Designing a minibinder against mycothiol acetyltransferase

The surface this binder covers, on mycothiol acetyltransferase from Marinomonas spartinae, is largely helical, with neighboring loops and a little strand. It mixes nonpolar side chains with charges of both signs. The starting design, a 92-residue minibinder, reaches it with three helices and their loops.

Target sequence: MVVEHDEKTLLIRLARLNEAISLADCAHLSYKKYVEQLGQRPAPMLEDYIQIIQQHQVWVAEYHHRVVGFAVLKQTEEGYLLDNLAIHPDYQGLGVGGALLRHAEEQARQLGYSSIYLYTHERMLENQALYSRKGYREYERRQEAGYSRVFMRKTL

Starting design: SNRVLTEAQLKQLEERFRIIPSSGDGPPDEAMREIRIFPIALTVAKARSLGASEEEIREMLREALRNESDDPEAVEKALEEEMREVAEVLAQ

Backbone model:
């Protein structure tokens, strides 16, 4: 059973510009385990978080005054994209990922989108399984920017 | 050490960080995969190219360090060390 107290102390808010390095560090910690599988750093570990915070909706999860995860949401020509969902590894199991994902889906609804989409690397099988359990369905695979991506979409 | 990189220099830096050096056909060097300072240095370089002041950059790093420690003295000590490491990486 998820501890209700822990979820009630989790604040989801827009990122502040002075948190750009915190987000870069969180992405490093979240994604470094995939480096060997990919033979390179995943794209979220190299993102320009300054520019992303300035140009897109970046939602952080704050727990006891610390950033413990974040989501990057982008309006694109293909729809509403959950571009990145990163969880600080020391805070796994607190429902952070689920809370950020539910928030992203609600933001998509508020903007009038009937679906939200994402992609993950084809070798990140656990991520694919997680999103499938959350109602996302694979609809395409692409080679983009040096990555092999699996695209998934959820009707809202 | 605090100069603003051009767009071309930023792209070269990003590509250098994306490709993990290998001494052969084997997997990337484990030590390079764990180096935390590369994404921080990349973010600092990009912040400078966008006009962030050095104080703004130091505050960004301080926030990240506060995320990992409740000890203000340890945070300030780590800040000075990491700013030095960033400068070394960006000077290469």
């Amino acid at each position: 059973m998820v501890v209700e107290h822990d979820e009630k102390t989790l604040l989801i808010r827009l990122a502040r510009l002075n948190e750009a390095i915190s987000l870069a560090d969180c992405a490093h910690l979240s994604y470094k385990k995939y480096v060997e599988q990919l033979g390179q750093r995943p794209a979220p570990m190299l993102e320009d978080y300054i520019q992303i915070i300035q140009q897109h909706q970046v939602w952080v999860a704050e727990y006891h005054h610390r950033v413990v995860g974040f989501a990057v949401l982008k309006q694109t020509e293909e729809g509403y994209l959950l571009d990145n969902l990163a969880i600080h590894p020391d805070y796994q199991g607190l429902g952070v990922g689920g809370a950020l994902l539910r928030h992203a889906e609600e933001q998509a609804r508020q903007l009038g989108y009937s679906s939200i989409y994402l992609y993950t690397h084809e070798r990140m099988l656990e991520n694919q399984a997680l999103y499938s359990r959350k109602g996302y369905r694979e609809y395409e695979r692409r080679q983009e920017a040096g990555y092999s991506r699996v695209f998934m979409r959820k009707t809202l | 050490s605090n100069r603003v990189l051009t767009e071309a220099q930023l792209k070269q830096l990003e590509e250098r960080f994306r490709i993990i050096p290998s001494s052969g056909d084997g997997p990337p060097d484990e030590a390079m995969r764990e180096i935390r300072i590369f994404p921080i240095a990349l973010t600092v370089a990009k912040a400078r190219s966008l006009g962030a002041s050095e104080e703004e950059i130091r505050e960004m790093l301080r926030e990240a360090l506060r995320n990992e420690s409740d000890d203000p003295e340890a945070v300030e000590k780590a800040l000075e060390e990491e700013m030095r490491e960033v400068a070394e990486v960006l000077a290469q």

All structures and binding changes here come from computation, and none was observed experimentally. Each step mutates the template, meaning the best design so far. Mutations and residues belong to the binder unless marked as the target's.

1. Do I20S, L61Q and A64L raise, lower or preserve binding? Loop residue Ile20 rests on target Val35, Gln40 and Arg41. In helix 3, Leu61 touches target Ile21, and Ala64 touches target Ile21 and Ser22. Prediction: They lower it, so the starting design remains the template. Gln61 and Leu64 still reach target Ile21, but Ser20 trades its packing for a backbone hydrogen bond to target Arg41. Reduced nonpolar cover may be the cost.

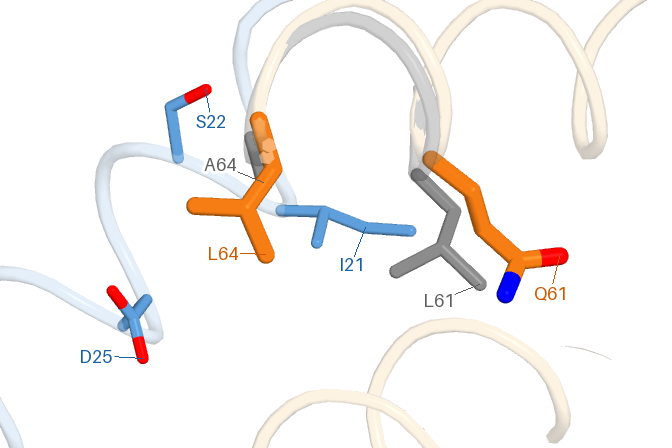
A64L and L61Q beside target Ile21, Ser22 and Asp25, with old side chains gray, new ones orange and target residues blue. Only one of the repeated predictions is pictured each time, with dashes for its possible hydrogen bonds; the text follows the consensus of the predictions, so the two can differ.

2. Does binding drop with F17D, R18F and E59Y? In helix 1, Phe17 and Arg18 hydrogen-bond through their backbones to target Arg41, and Arg18 also engages target Gln40 and Leu46. Glu59 grazes target Asn18. Prediction: Yes, steeply. The model cannot place this variant reliably. Altering both neighbors may unsettle the backbone pairing.

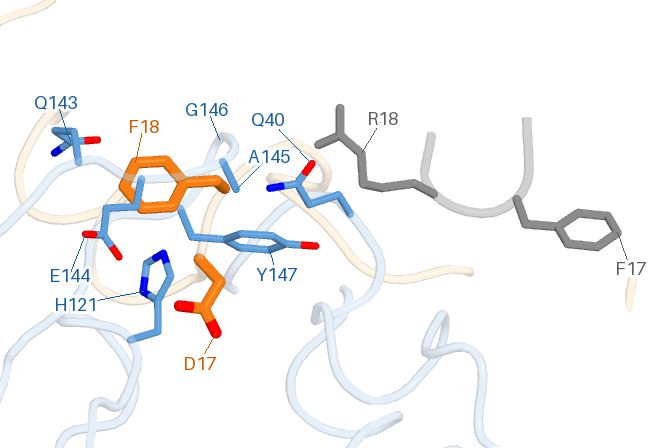
R18F and F17D, overlaid on the template's pose, with target Gln40, His121 and Tyr147.

3. Is there any benefit from M60T and D70N? Met60, in helix 3, lies against target Asn18, Ile21 and Ile50, while loop residue Asp70 forms a salt bridge with target Arg66. Prediction: None, and the penalty is large. No dependable complex emerges. Threonine has less reach and asparagine has no charge, so either could be responsible.

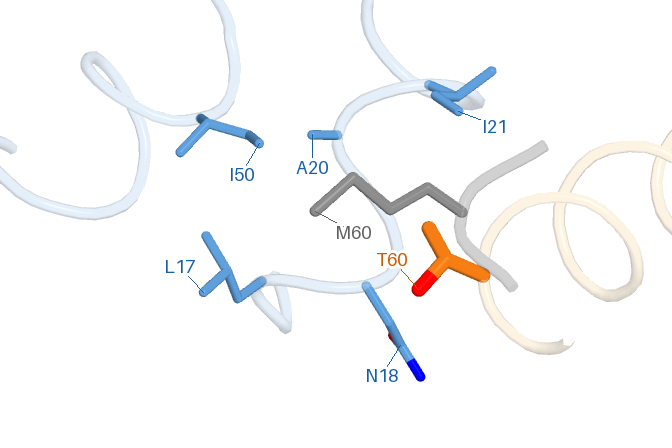
M60T among target Asn18, Ile21 and Ile50.

4. Is a variant with E30D and N67T at least as good as the template? Glu30, in helix 2, has no lasting target contact. Asn67, in helix 3, hydrogen-bonds to target Arg66 and Val67. Prediction: No, it falls far short. Its placement is uncertain, perhaps because the shorter, branched threonine cannot reproduce the amide's bonding.

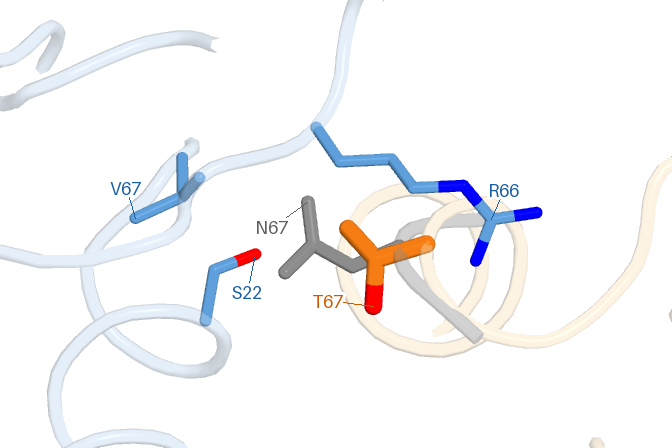
N67T near target Ser22, Arg66 and Val67.

5. How does a variant with E14L and R33L compare in affinity? Glu14, in helix 1, only brushes target Leu46, and Arg33, in helix 2, has no regular partner. Prediction: It falls short of the template. Neither leucine finds steady contact, the binder shifts, and Glu63 approaches the like-charged target Glu19. The mutated positions' own contacts do not explain the loss.

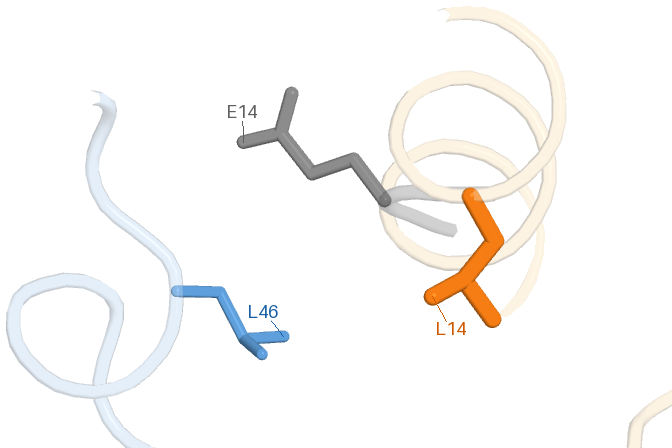
E14L beside target Leu46.

6. Which way do F17L, R36M and F38Y move binding? Phe17 bonds to target Arg41, which Phe38 just reaches. Arg36, in helix 2, pairs with target Asp25 and leans on target His28. Prediction: They lower it sharply. The binding geometry is unresolved. Methionine cannot form the salt bridge, a plausible but unisolated cause.

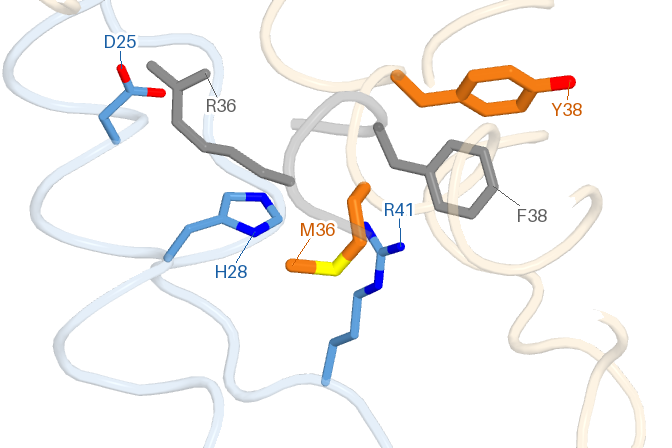
R36M and F38Y with target Asp25, His28 and Arg41.

7. Does binding fall with R33F, L42N and E68K? Arg33 has no steady contact, and Leu42, in helix 2, touches target Leu46. Glu68, in helix 3, hydrogen-bonds to target His88 but sits near the like-charged target Asp25. Prediction: Yes, it falls a long way. The model settles on no convincing arrangement. Lysine should suit the nearby acid, but polar Asn42 may be a poor partner for leucine.

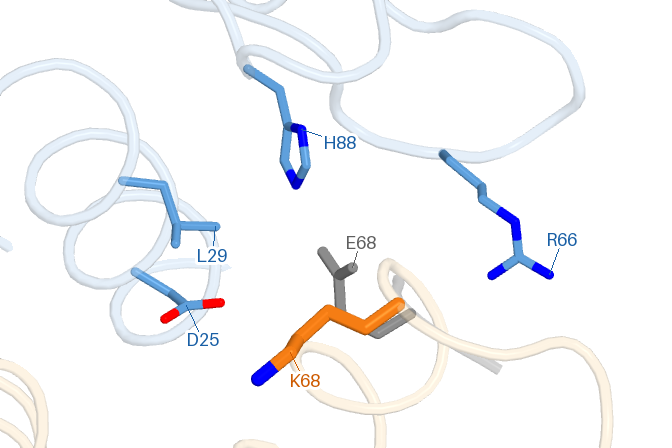
E68K with target Asp25, Arg66 and His88.

8. Do R18M, L50M and E68K bring any benefit? Arg18 engages target Gln40, Arg41 and Leu46, Leu50 in helix 2 meets target Ile50, and Glu68 bonds to target His88. Prediction: No, they are a serious liability. Lys68 does bridge to target Asp25, and both methionines retain nonpolar contact. However, the hydrogen bonds from positions 18 and 68 disappear, and Pro39 and Leu42 lose their packing. Together these losses may outweigh the new charge pair.

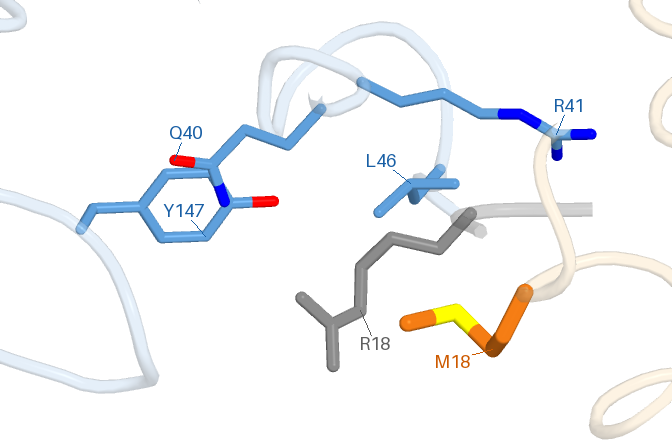
R18M with target Gln40, Arg41 and Leu46.

9. Can a variant with E30R, K46N and E68S match the template? Glu30 has no steady partner, and Glu68 bonds to target His88. Lys46, in helix 2, touches target Asp48 and hydrogen-bonds to the backbone of target Leu46. Prediction: No, it misses by a wide margin. Asn46 bonds to target Asp48 instead, Ser68 scarcely reaches target Asp25, and the binder moves, separating Arg18 and Ile20 from target Gln40. Lysine's length and charge may help hold the pose.

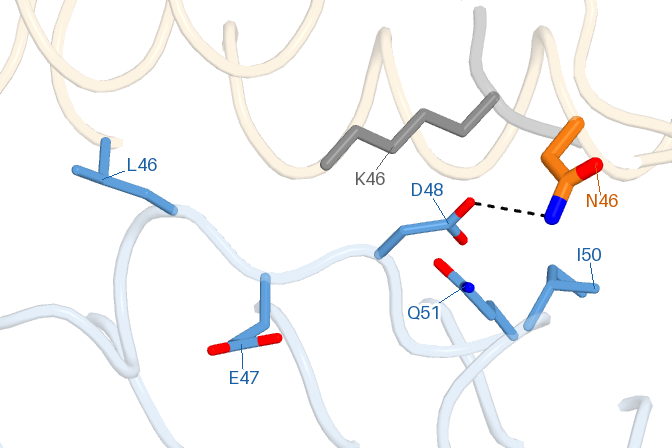
K46N with target Leu46, Glu47 and Asp48.

10. Where do F17P and R18A leave affinity relative to the template? Both original residues make backbone bonds to target Arg41, and Arg18 also contacts target Gln40 and Leu46. Prediction: Far below it. No trustworthy pose is found. Proline lacks a backbone NH and can distort helices, while alanine gives up arginine's reach.

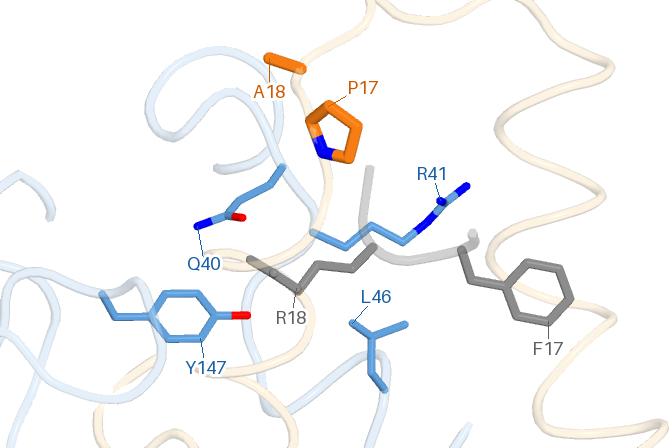
R18A and F17P, overlaid on the template's pose, with target Gln40, Arg41 and Leu46.

11. Do S22E, F38M and P39R strengthen, weaken or preserve binding? Loop residue Ser22 has no lasting contact. In helix 2, Phe38 skims target Arg41 and Pro39 rests on target His28. Prediction: They strengthen it greatly, and this variant becomes the template. Glu22 packs against target Val35 and forms a salt bridge with target Arg41. Arg39 bridges to target Asp25, touches target Ala24 and hydrogen-bonds to target His28, while Met38 makes no steady contact. Arg18 and Ile20 lose some contacts, but the complementary charges probably more than compensate. Replacing proline may also steady the helix.

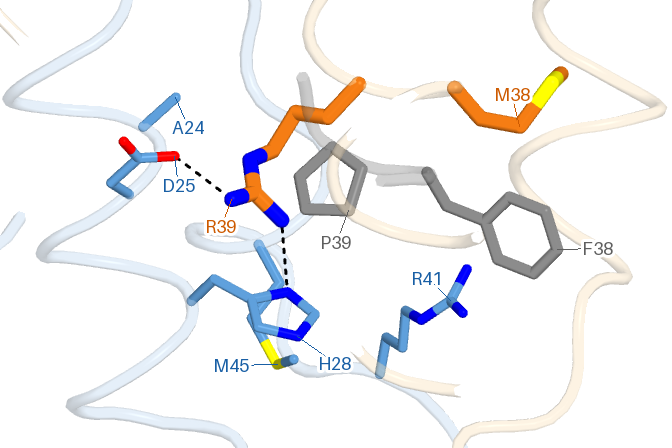
P39R and F38M with target Ala24, Asp25, His28 and Arg41.

12. Does binding drop with F17W, E22K and M60H? Phe17 now touches target Leu46 as well as Arg41, Glu22 pairs with target Arg41, and Met60 covers target Asn18, Ile21 and Ile50. Prediction: Yes, heavily. The model is unsure where the binder sits. Lys22 would face a like charge, and histidine may fit the largely nonpolar patch poorly.

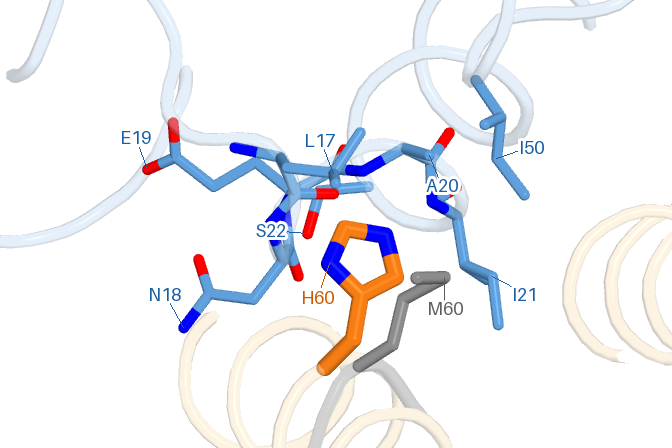
M60H, overlaid on the template's pose, with target Asn18, Ile21 and Ile50.

13. Is anything gained from M60I, E63D and D70F? Met60 sits on its patch around target Ile21, Glu63 lightly touches target Asn18 and Ser22, and Asp70 pairs with target Arg66. Prediction: Nothing, and much is lost. The complex is poorly defined. As in step 3, the flexible methionine and the acid go together, so their contributions cannot be separated.

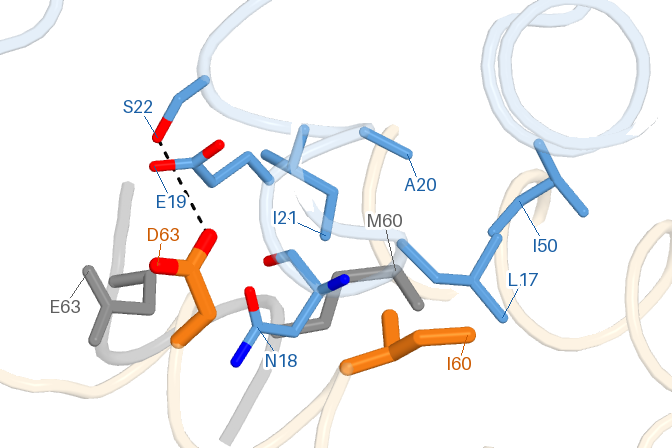
M60I and E63D with target Asn18, Ile21, Ser22 and Ile50.

14. Does a variant with I35K and E59Q at least equal the template? Ile35, in helix 2, grazes target His28 and Arg41, and Glu59, in helix 3, grazes target Asn18. Prediction: No, it trails badly. It has no reliable placement. Such light contacts explain little, though Lys35 might repel target Arg41.

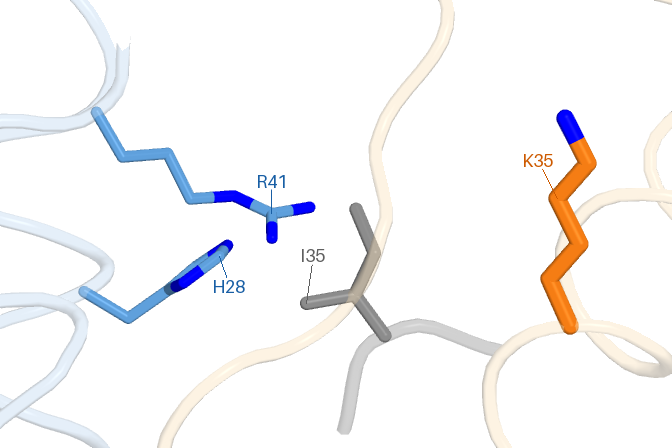
I35K, overlaid on the template's pose, with target His28 and Arg41.

15. How does affinity with I19A and A64K compare with the template's? Ile19, in helix 1, has no steady partner. Ala64 touches target Ile21 and Ser22, with a backbone hydrogen bond to the latter. Prediction: The variant outperforms the template and replaces it. Ala19 just reaches target Arg41, and Lys64 keeps alanine's contacts while extending to target Asp25. Met32 gains packing on target Val35, although Arg39 lets go of target Asp25 and His28. Leucine also reached that acid in step 1, so lysine's charge may be what helps, though neither mutation is tested alone.

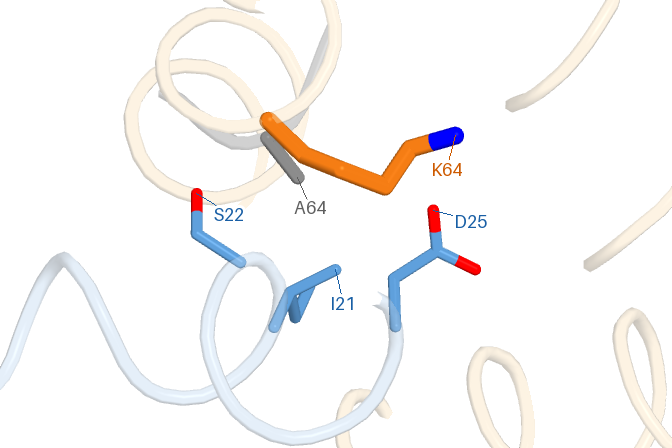
A64K with target Ile21, Ser22 and Asp25.

16. Do R18A, E22R and K64Y raise, lower or preserve binding? Arg18 contacts target Arg41 and Leu46, Glu22 bridges to target Arg41, and Lys64 spans target Ile21, Ser22 and Asp25. Prediction: They lower it substantially, and the template stays. Ala18 hardly touches the target, Arg22 bonds to the backbone of target Gly39 instead of pairing with Arg41, and Tyr64 loses target Ser22. Arg39 replaces Arg36 as the partner of target Asp25. As in step 12, a positive charge at position 22 probably contributes to the loss.

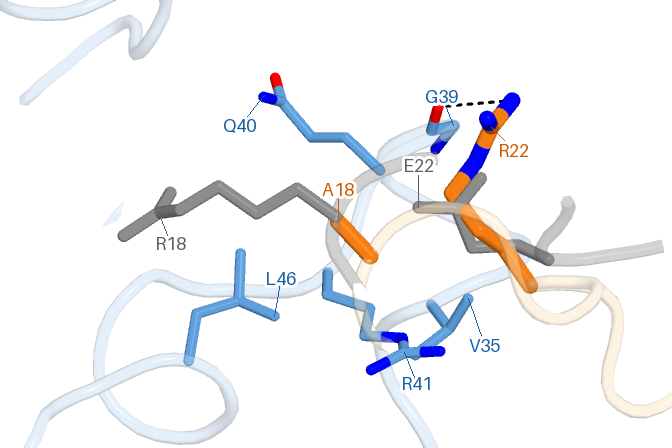
E22R and R18A with target Val35, Gly39, Gln40, Arg41 and Leu46.

The best design comes from step 15 and carries I19A, S22E, F38M, P39R and A64K. It is predicted to bind far better than the starting design, with a confidently modelled interface.

Final design: SNRVLTEAQLKQLEERFRAIPESGDGPPDEAMREIRIMRIALTVAKARSLGASEEEIREMLREKLRNESDDPEAVEKALEEEMREVAEVLAQ

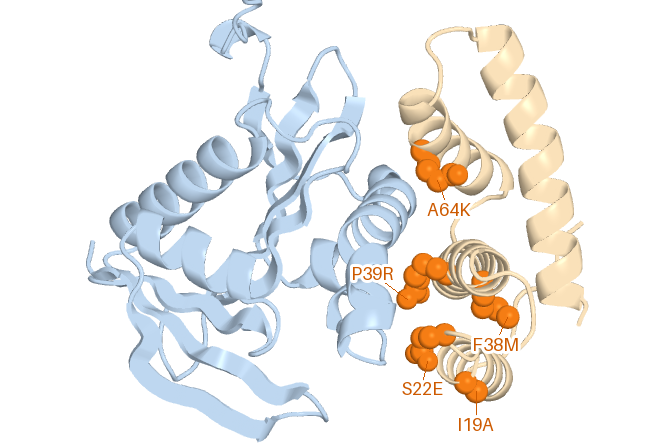
The final complex, with the target pale blue, the binder pale orange and side chains that differ from the start as orange spheres.

What does this target want from a binder? Every step combines mutations, so lessons about single positions are inferences. The predictions favor an acid at position 22 facing target Arg41, supported by backbone hydrogen bonds from Phe17, Arg18 and Ile20. Around target Ala24, Asp25 and His28, they favor long, positive side chains: Arg36, Arg39 and Lys64. Target Ile21 suits a nonpolar cover of Ile40, Met60 and Leu61, joined by Thr43. At the edges, the favored design keeps Lys46 against target Asp48, Asn67 bonded to the backbone of target Val67, and Asp70 against target Arg66.

The predictions argue against placing positive charge near target Arg41, replacing Arg18 or Met60, and giving up established polar contacts. That caution extends to Glu68: it sits near a like charge, yet every variant that replaces it is predicted to bind much more weakly.